The starting design is an antibody Fv modelled against a contact-dependent growth inhibition system immunity protein from Nocardioides. Every structure and effect described here is computed rather than measured.

Target: MERARSDMPPTPEKTPALCQFLGAYLHQDWPIEFDDEWAALDRFIEESAELASHLPIEIESALGEHHAESDLRAFLVAQGCNYVPDPDKGGYRGWLTEIARRVEATLARDNRS

Starting design: VH: QVQLQESGPGLVKPSETLSLTCAVSGYSIRSFVSLGWIRQPPGKGLEWIGSIYNSGRTHYNPSLKSRVTISVDTSKNQFSLKLSSVTAADTAVYYCAGEDDSPPGFGNWGQGTLVTVSS VL: QSVLTQPPSVSAAPGQKVTISCSGSSSNIGSFPVSWYQQLPGTAPKLLIYDDNKRPSGIPDRFSGSKSGTSATLGITGLQTGDEADYYCGTLDTSGNTVFGGGTKLEIK

Backbone model:
Amino acid sequence: MERARSDMPPTPEKTPALCQFLGAYLHQDWPIEFDDEWAALDRFIEESAELASHLPIEIESALGEHHAESDLRAFLVAQGCNYVPDPDKGGYRGWLTEIARRVEATLARDNRS
Amino acid sequence: QVQLQESGPGLVKPSETLSLTCAVSGYSIRSFVSLGWIRQPPGKGLEWIGSIYNSGRTHYNPSLKSRVTISVDTSKNQFSLKLSSVTAADTAVYYCAGEDDSPPGFGNWGQGTLVTVSS
Amino acid sequence: QSVLTQPPSVSAAPGQKVTISCSGSSSNIGSFPVSWYQQLPGTAPKLLIYDDNKRPSGIPDRFSGSKSGTSATLGITGLQTGDEADYYCGTLDTSGNTVFGGGTKLEIK
């Protein structure tokens, strides 16, 4: 029992919003549940708006720590990501940047009401 | 009726800090997706300086980033630019601009203010 | 050196058609929507095209945009003397930075 050998609590995750989005919404069966990756993001924002609002800052931190696409892929797959971005459309870096942009737009719309 | 207006000194000495404020009227600055500063040296093209997002996240032009700070004062509905250690190469018209989500892109611009760096 | 490449100038007669190109890479135009800006002499830039090919309210349909791969194109038909301006393409890059083209001066002869 791997967990039973440690009395220390797990280190808090640096990217809890990414971890929840990737693991719970872009899981291994995500294409059955969602028409595309953006439908998955929209559902995450709808169901967990406060947590999702942290995505832009978490993404910026992740992009600053992982420069190569292979490093980004390894980091995101470890968080449970089963979506594979088109490498000809900016790969993981481009995809994460677009996630941040979409969340920022939602925050701006919420502040107009 | 969204309006953006730059203000600040038009003349700055070399090695000092260029400091500008953009006042926004007719719209809350919290409703923009991002707020940006763009400059244009006389007779030349547009150069993006940096942007600050609704989340507080900032991005700065890599060629300038060590010298740039962009900040927001929501209570005054204003945002600002500080560019440190200026030289004659920083002489330009400085624009503030706002990016909405519909449409995306910088849809709202100030009229621009010329800042001359002169010894 | 602008990240996005535009011709320095183009010219045409009133009533004619012109296109302005904007060339980038997979890390900018290939990944993100392109905007176009018109800058009339002595004025601030104005958003002309967004999302590659859409017009804000008030922009006439003789202005059009398109994108193919890592290149974008602004088209202007029925040229008028009031179209004489500098035109800039802009987009985001995969580092989250805004990038502009170097600008194209349109001269109406």

Binder residues carry H: or L: for the heavy or light chain and are numbered sequentially, not by an antibody scheme; target residues have no prefix. The heavy chain lies along the target's last helix, from E104 to R112, and reaches across to P56 and E60. The light chain meets that helix at R93, G94 and T97, and the preceding loop at K89 and G90. Each variant is built on, and compared with, the best so far, called the working design.

Problem: Does the L:S26N variant gain or lose predicted affinity?

Solution: Neither, so the change is dropped. The CDR-L1 serine only grazes D88, K89 and G90. Asparagine rests against D88, but this peripheral contact seems to add little.

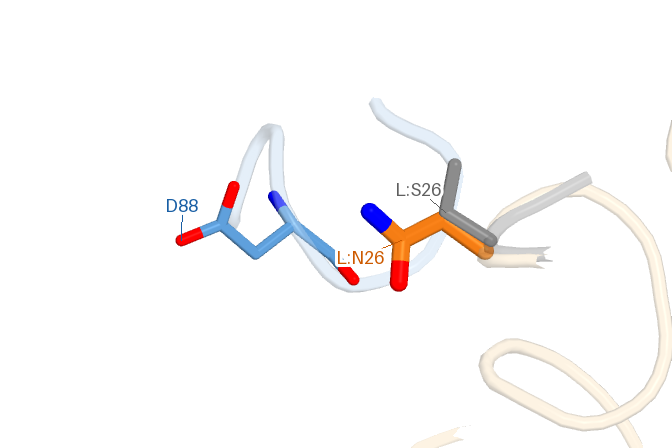
L:S26N beside D88, with the old side chain gray, the new one orange and the target blue. Only one of the repeated predictions is pictured each time, with dashes for its possible hydrogen bonds; the text counts only contacts that most of the models share.

Problem: Does H:R57E retain less predicted affinity than the working design?

Solution: Yes, far less. In CDR-H2, arginine lies against P56 and forms salt bridges with E60 and E104. Glutamate yields no reliable pose, plausibly because those acids repel it.

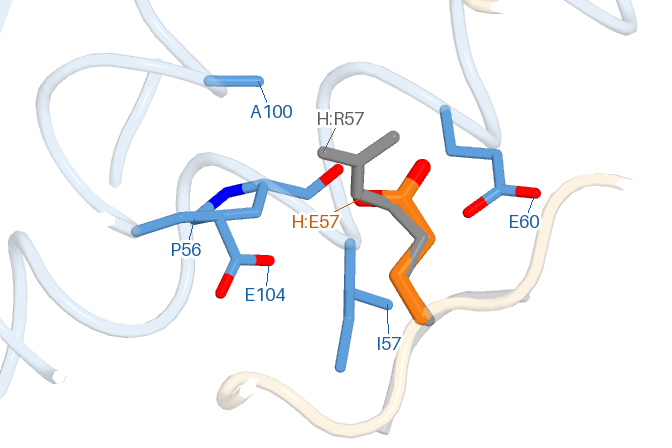
H:R57E, overlaid on the earlier pose, with P56, E60 and E104.

Problem: Hypothetically, would L:S95N make binding worse or better?

Solution: Better, by prediction, and the change is kept. The CDR-L3 serine has no steady contact, whereas the longer asparagine hydrogen-bonds to R93. The extra reach probably helps.

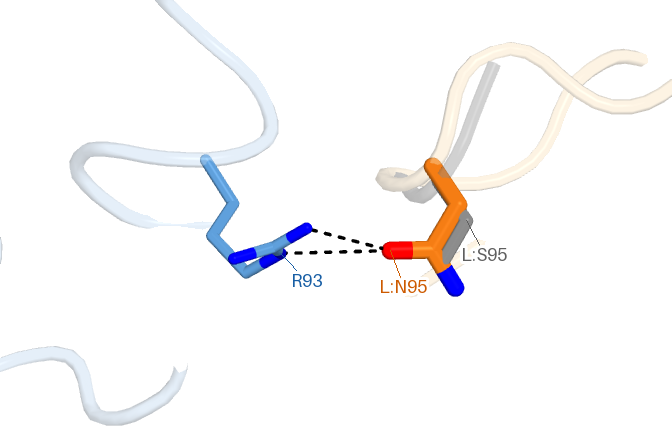
L:S95N with R93.

Problem: Do H:R57K, L:T94W and L:N95Y together leave predicted affinity intact?

Solution: No, it drops sharply, and the pose becomes uncertain. The changes replace the arginine bridging to E104, a threonine nestled against G90, R93 and G94, and the asparagine bonded to R93. Bulky rings may crowd CDR-L3, but no single change can be blamed.

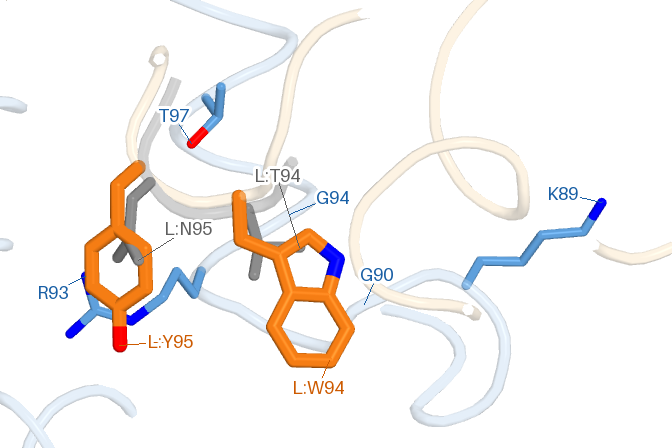
L:T94W and L:N95Y near G90, R93, G94 and T97.

Problem: Were the binder to carry H:D101L, how would it fare?

Solution: Likely far worse. This CDR-H3 aspartate touches A105 and forms salt bridges with R109 and R112. Leucine only brushes the arginines, and L:T94 loses contact with G90. A hydrocarbon side chain apparently cannot replace the charge pairing.

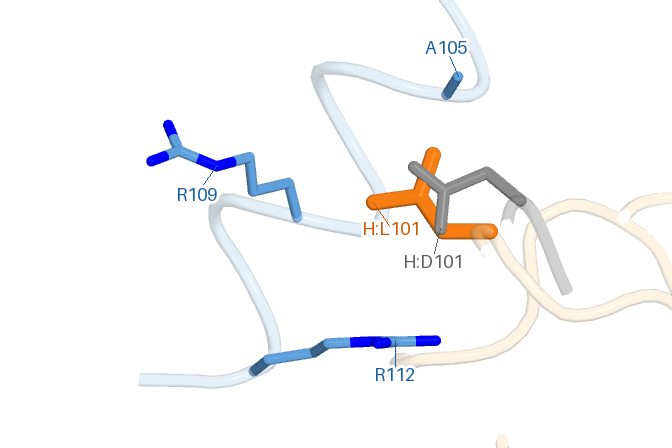
H:D101L with A105, R109 and R112.

Problem: Does the variant with H:R30S, H:D101Y and L:S31T gain or lose predicted affinity?

Solution: It loses affinity. H:S30 keeps the backbone hydrogen bond to N111 but not the packing. H:Y101 lies against A105 and R109 without salt bridges. L:T31 touches K89 and G90 but bonds only to G90's backbone, where serine bonds to both. H:S31 also loses its backbone bond to R112. The missing salt bridges are suspects, though the effects are entangled.

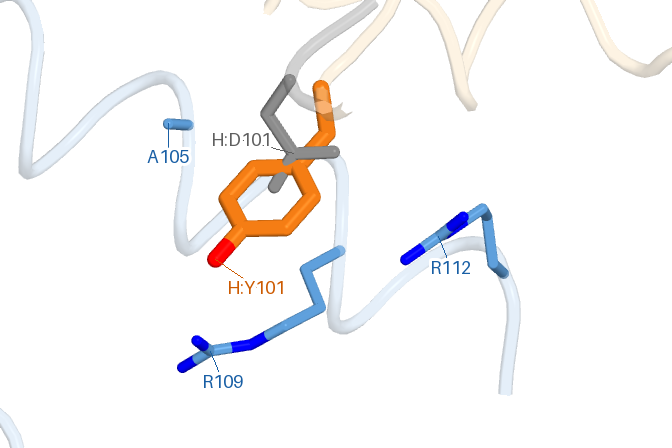
H:D101Y with A105, R109 and R112.

Problem: Does H:D101F retain less predicted affinity than the working design?

Solution: Yes, it retains less. Phenylalanine preserves packing on A105 and R109, which may explain why it suffers less than leucine. However, both salt bridges disappear, along with the H:S31 bond to R112 and the L:T94 contact with G90. A new contact between H:V33 and A108 does not compensate.

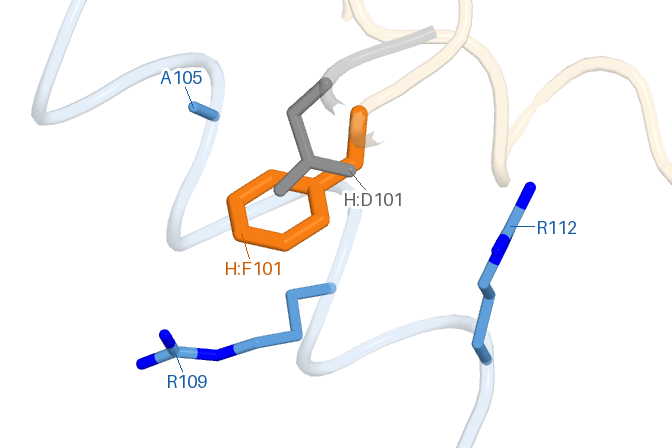
H:D101F with A105, R109 and R112.

Problem: Hypothetically, would H:N54H make binding worse or better?

Solution: Neither, by prediction, so asparagine stays. It touches L107 from CDR-H2 and hydrogen-bonds to N111. Histidine spreads over L107, A108 and N111 and bonds to E104 through its backbone, while H:S31 takes up a bond to N111. The exchange appears to be even.

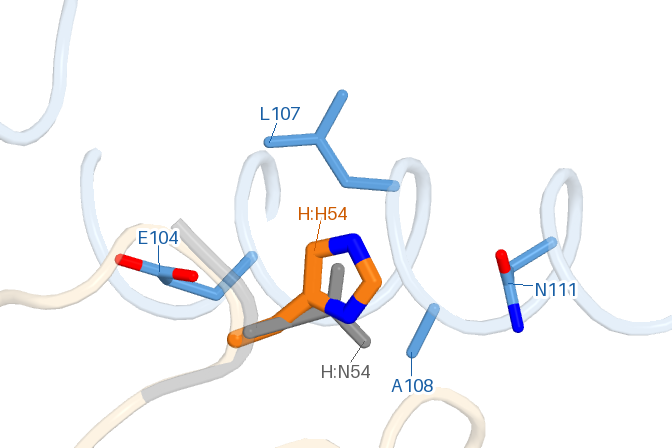
H:N54H with E104, L107, A108 and N111.

Problem: Does L:G96M leave predicted affinity intact?

Solution: No, it drops. The CDR-L3 glycine scarcely reaches T97. Methionine presses against it, but L:F32 loses G94 and L:T94 loses G90, suggesting that the added bulk unseats its neighbours.

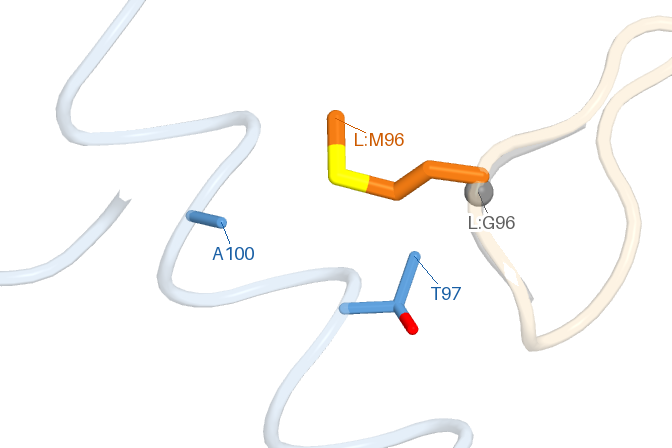
L:G96M with T97 and A100.

Problem: Were the binder to carry L:F32N, how would it fare?

Solution: Likely far worse. The CDR-L1 ring covers G94, T97 and E98, where glycine's lack of a side chain leaves room against the helix. The small, polar asparagine holds no steady contact, and H:D101 stops packing against R109. A broad nonpolar face seems important here.

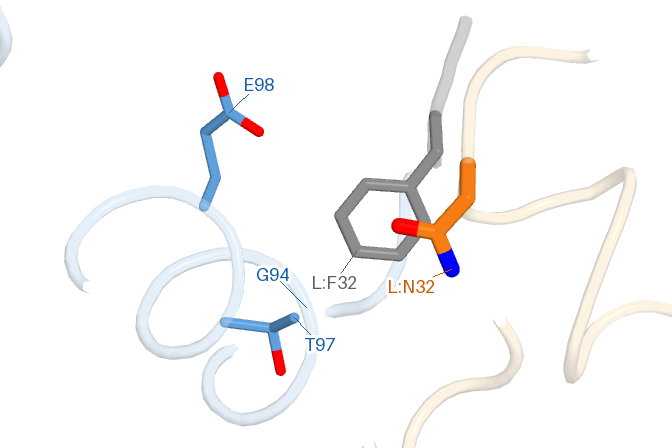
L:F32N with G94, T97 and E98.

Problem: Does the variant with L:G30L, L:S31G and L:G96N gain or lose predicted affinity?

Solution: It loses a great deal. L:L30 settles against D88 and L:N96 against T97, both barely reached by the glycines. But L:G31 gives up serine's hydrogen bonds to the K89 and G90 backbone, and L:T94 again loses G90. The lost bonds and CDR-L3 crowding could both contribute.

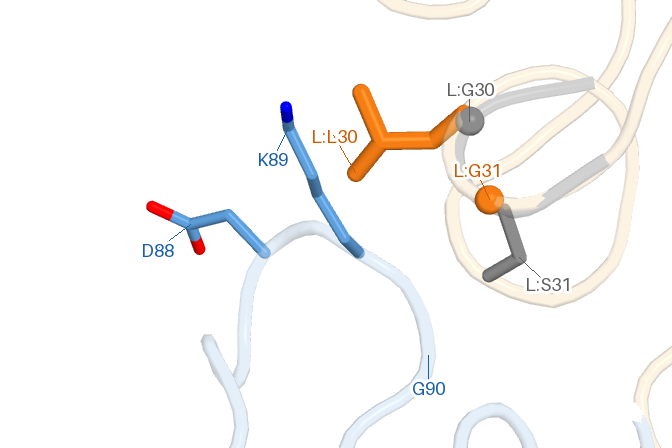
L:S31G and L:G30L with D88, K89 and G90.

Problem: Does H:Y53E retain less predicted affinity than the working design?

Solution: Yes, far less. The CDR-H2 tyrosine rests against E104, and no dependable pose emerges with glutamate. Removing the ring and placing one acid beside another are both plausible causes.

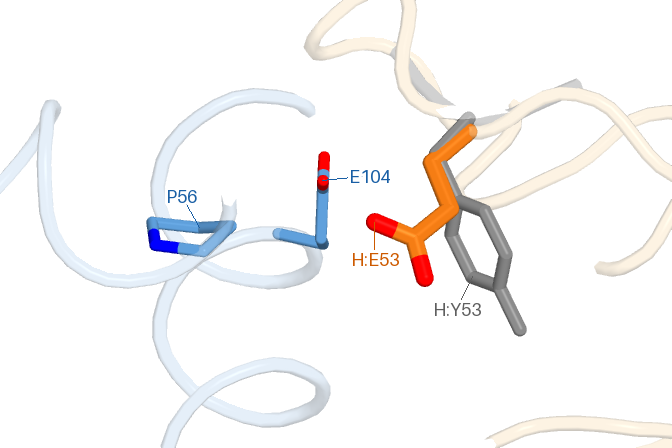
H:Y53E, overlaid on the earlier pose, with P56 and E104.

Problem: Hypothetically, would H:N54A, H:H59L and L:T94I together make binding worse or better?

Solution: Far better, by prediction, and all three are kept. H:A54 gives up the N111 hydrogen bond, retains L107, and adds packing on A108 and a backbone bond to E104. Position H:59 has no steady target contact before or after. L:I94 keeps threonine's packing on R93 and G94 and its backbone bond to T97, though not the G90 contact. More nonpolar surface may help, but these modest shifts do not explain so large a gain, and no change is isolated.

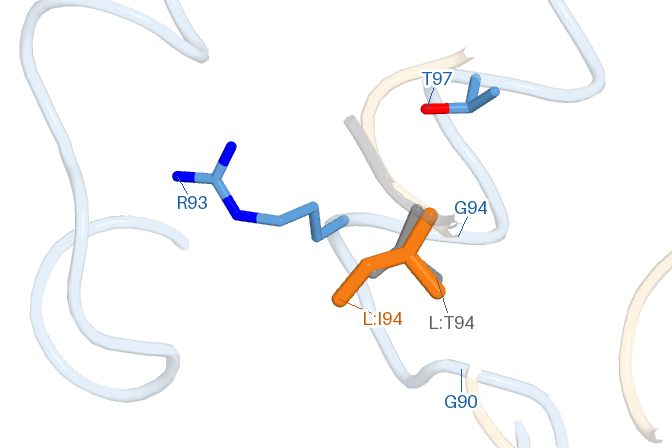
L:T94I with G90, R93, G94 and T97.

Problem: Does L:I94Q leave predicted affinity intact?

Solution: No, it drops. Glutamine keeps the R93 contact and backbone bond to T97 but loses G94. Isoleucine, like threonine, branches near the backbone, a shape that may fit this spot better.

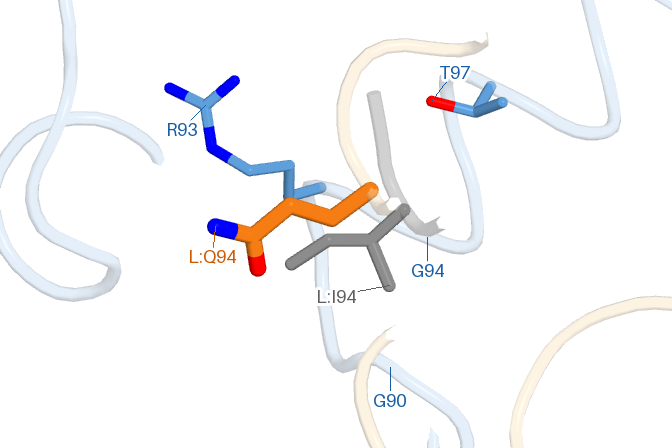
L:I94Q with G90, R93, G94 and T97.

Problem: Were the binder to carry H:P104R, how would it fare?

Solution: Likely better, and the change is kept. The CDR-H3 proline makes no steady contact, whereas arginine forms a salt bridge with E98 and lies against R101. H:E99 also gains a salt bridge to R101, while H:S55 loses contact with P56. The new charge pairs seem to outweigh having two arginines close together.

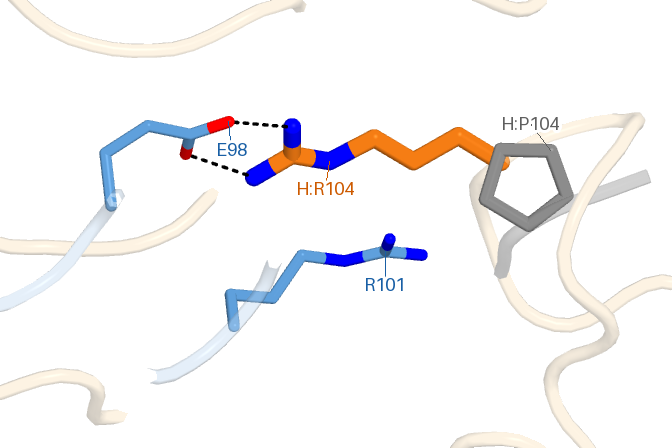
H:P104R with E98 and R101.

Problem: Does the L:N95H variant gain or lose predicted affinity?

Solution: Neither, so asparagine stays. Histidine packs against R93 instead of hydrogen-bonding to it, suggesting that reaching R93 matters more than that particular bond.

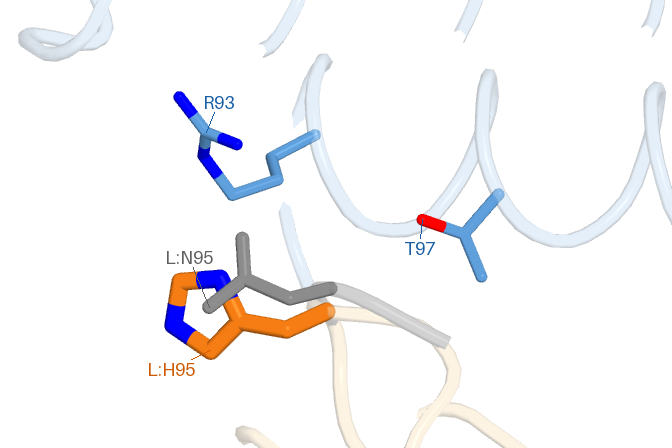
L:N95H with R93 and T97.

Problem: Does the variant with H:S31A, H:R57D and L:G96V retain less predicted affinity than the working design?

Solution: Yes, far less, and no trustworthy pose remains. The changes alter a CDR-H1 serine touching R112, put an acid near E60 and E104, and add bulk beside T97. The last two echo earlier losses, but their shares cannot be separated.

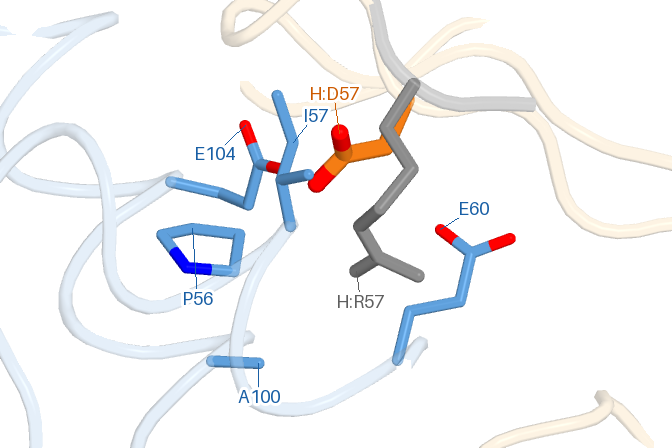
H:R57D, overlaid on the earlier pose, with P56, E60 and E104.

The best design carries H:N54A, H:H59L, H:P104R, L:T94I and L:S95N. It is predicted to bind far better than the start, with a confidently modelled interface.

Final design: VH: QVQLQESGPGLVKPSETLSLTCAVSGYSIRSFVSLGWIRQPPGKGLEWIGSIYASGRTLYNPSLKSRVTISVDTSKNQFSLKLSSVTAADTAVYYCAGEDDSPRGFGNWGQGTLVTVSS VL: QSVLTQPPSVSAAPGQKVTISCSGSSSNIGSFPVSWYQQLPGTAPKLLIYDDNKRPSGIPDRFSGSKSGTSATLGITGLQTGDEADYYCGTLDINGNTVFGGGTKLEIK

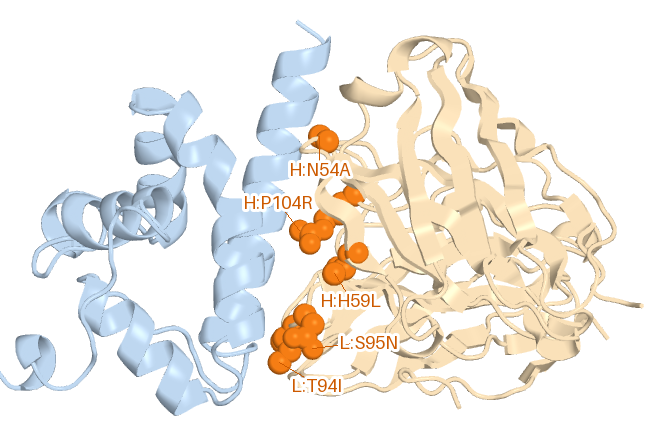
The final complex, with the target pale blue, the binder pale orange and side chains that differ from the start as orange spheres.

The predictions favor matching this target's charges: arginine at H:57 facing E60 and E104, aspartate at H:101 facing R109 and R112, and arginine at H:104 facing E98, with H:E99 pairing with R101. They also favor close packing, with aromatic rings at H:53 against E104 and at L:32 over G94, T97 and E98, a branched isoleucine at L:94, and asparagine or histidine at L:95 to reach R93. Alanine at H:54, leucine at H:59 and the loop-binding serine at L:31 belong to the best design, though their individual worth is untested.

The changes to avoid, by these predictions, are acids at H:53 or H:57, uncharged replacements at H:101, loss of the L:32 ring, glutamine at L:94 and bulk at L:96. An added contact is no guarantee of a gain, especially when it comes at a neighbour's expense.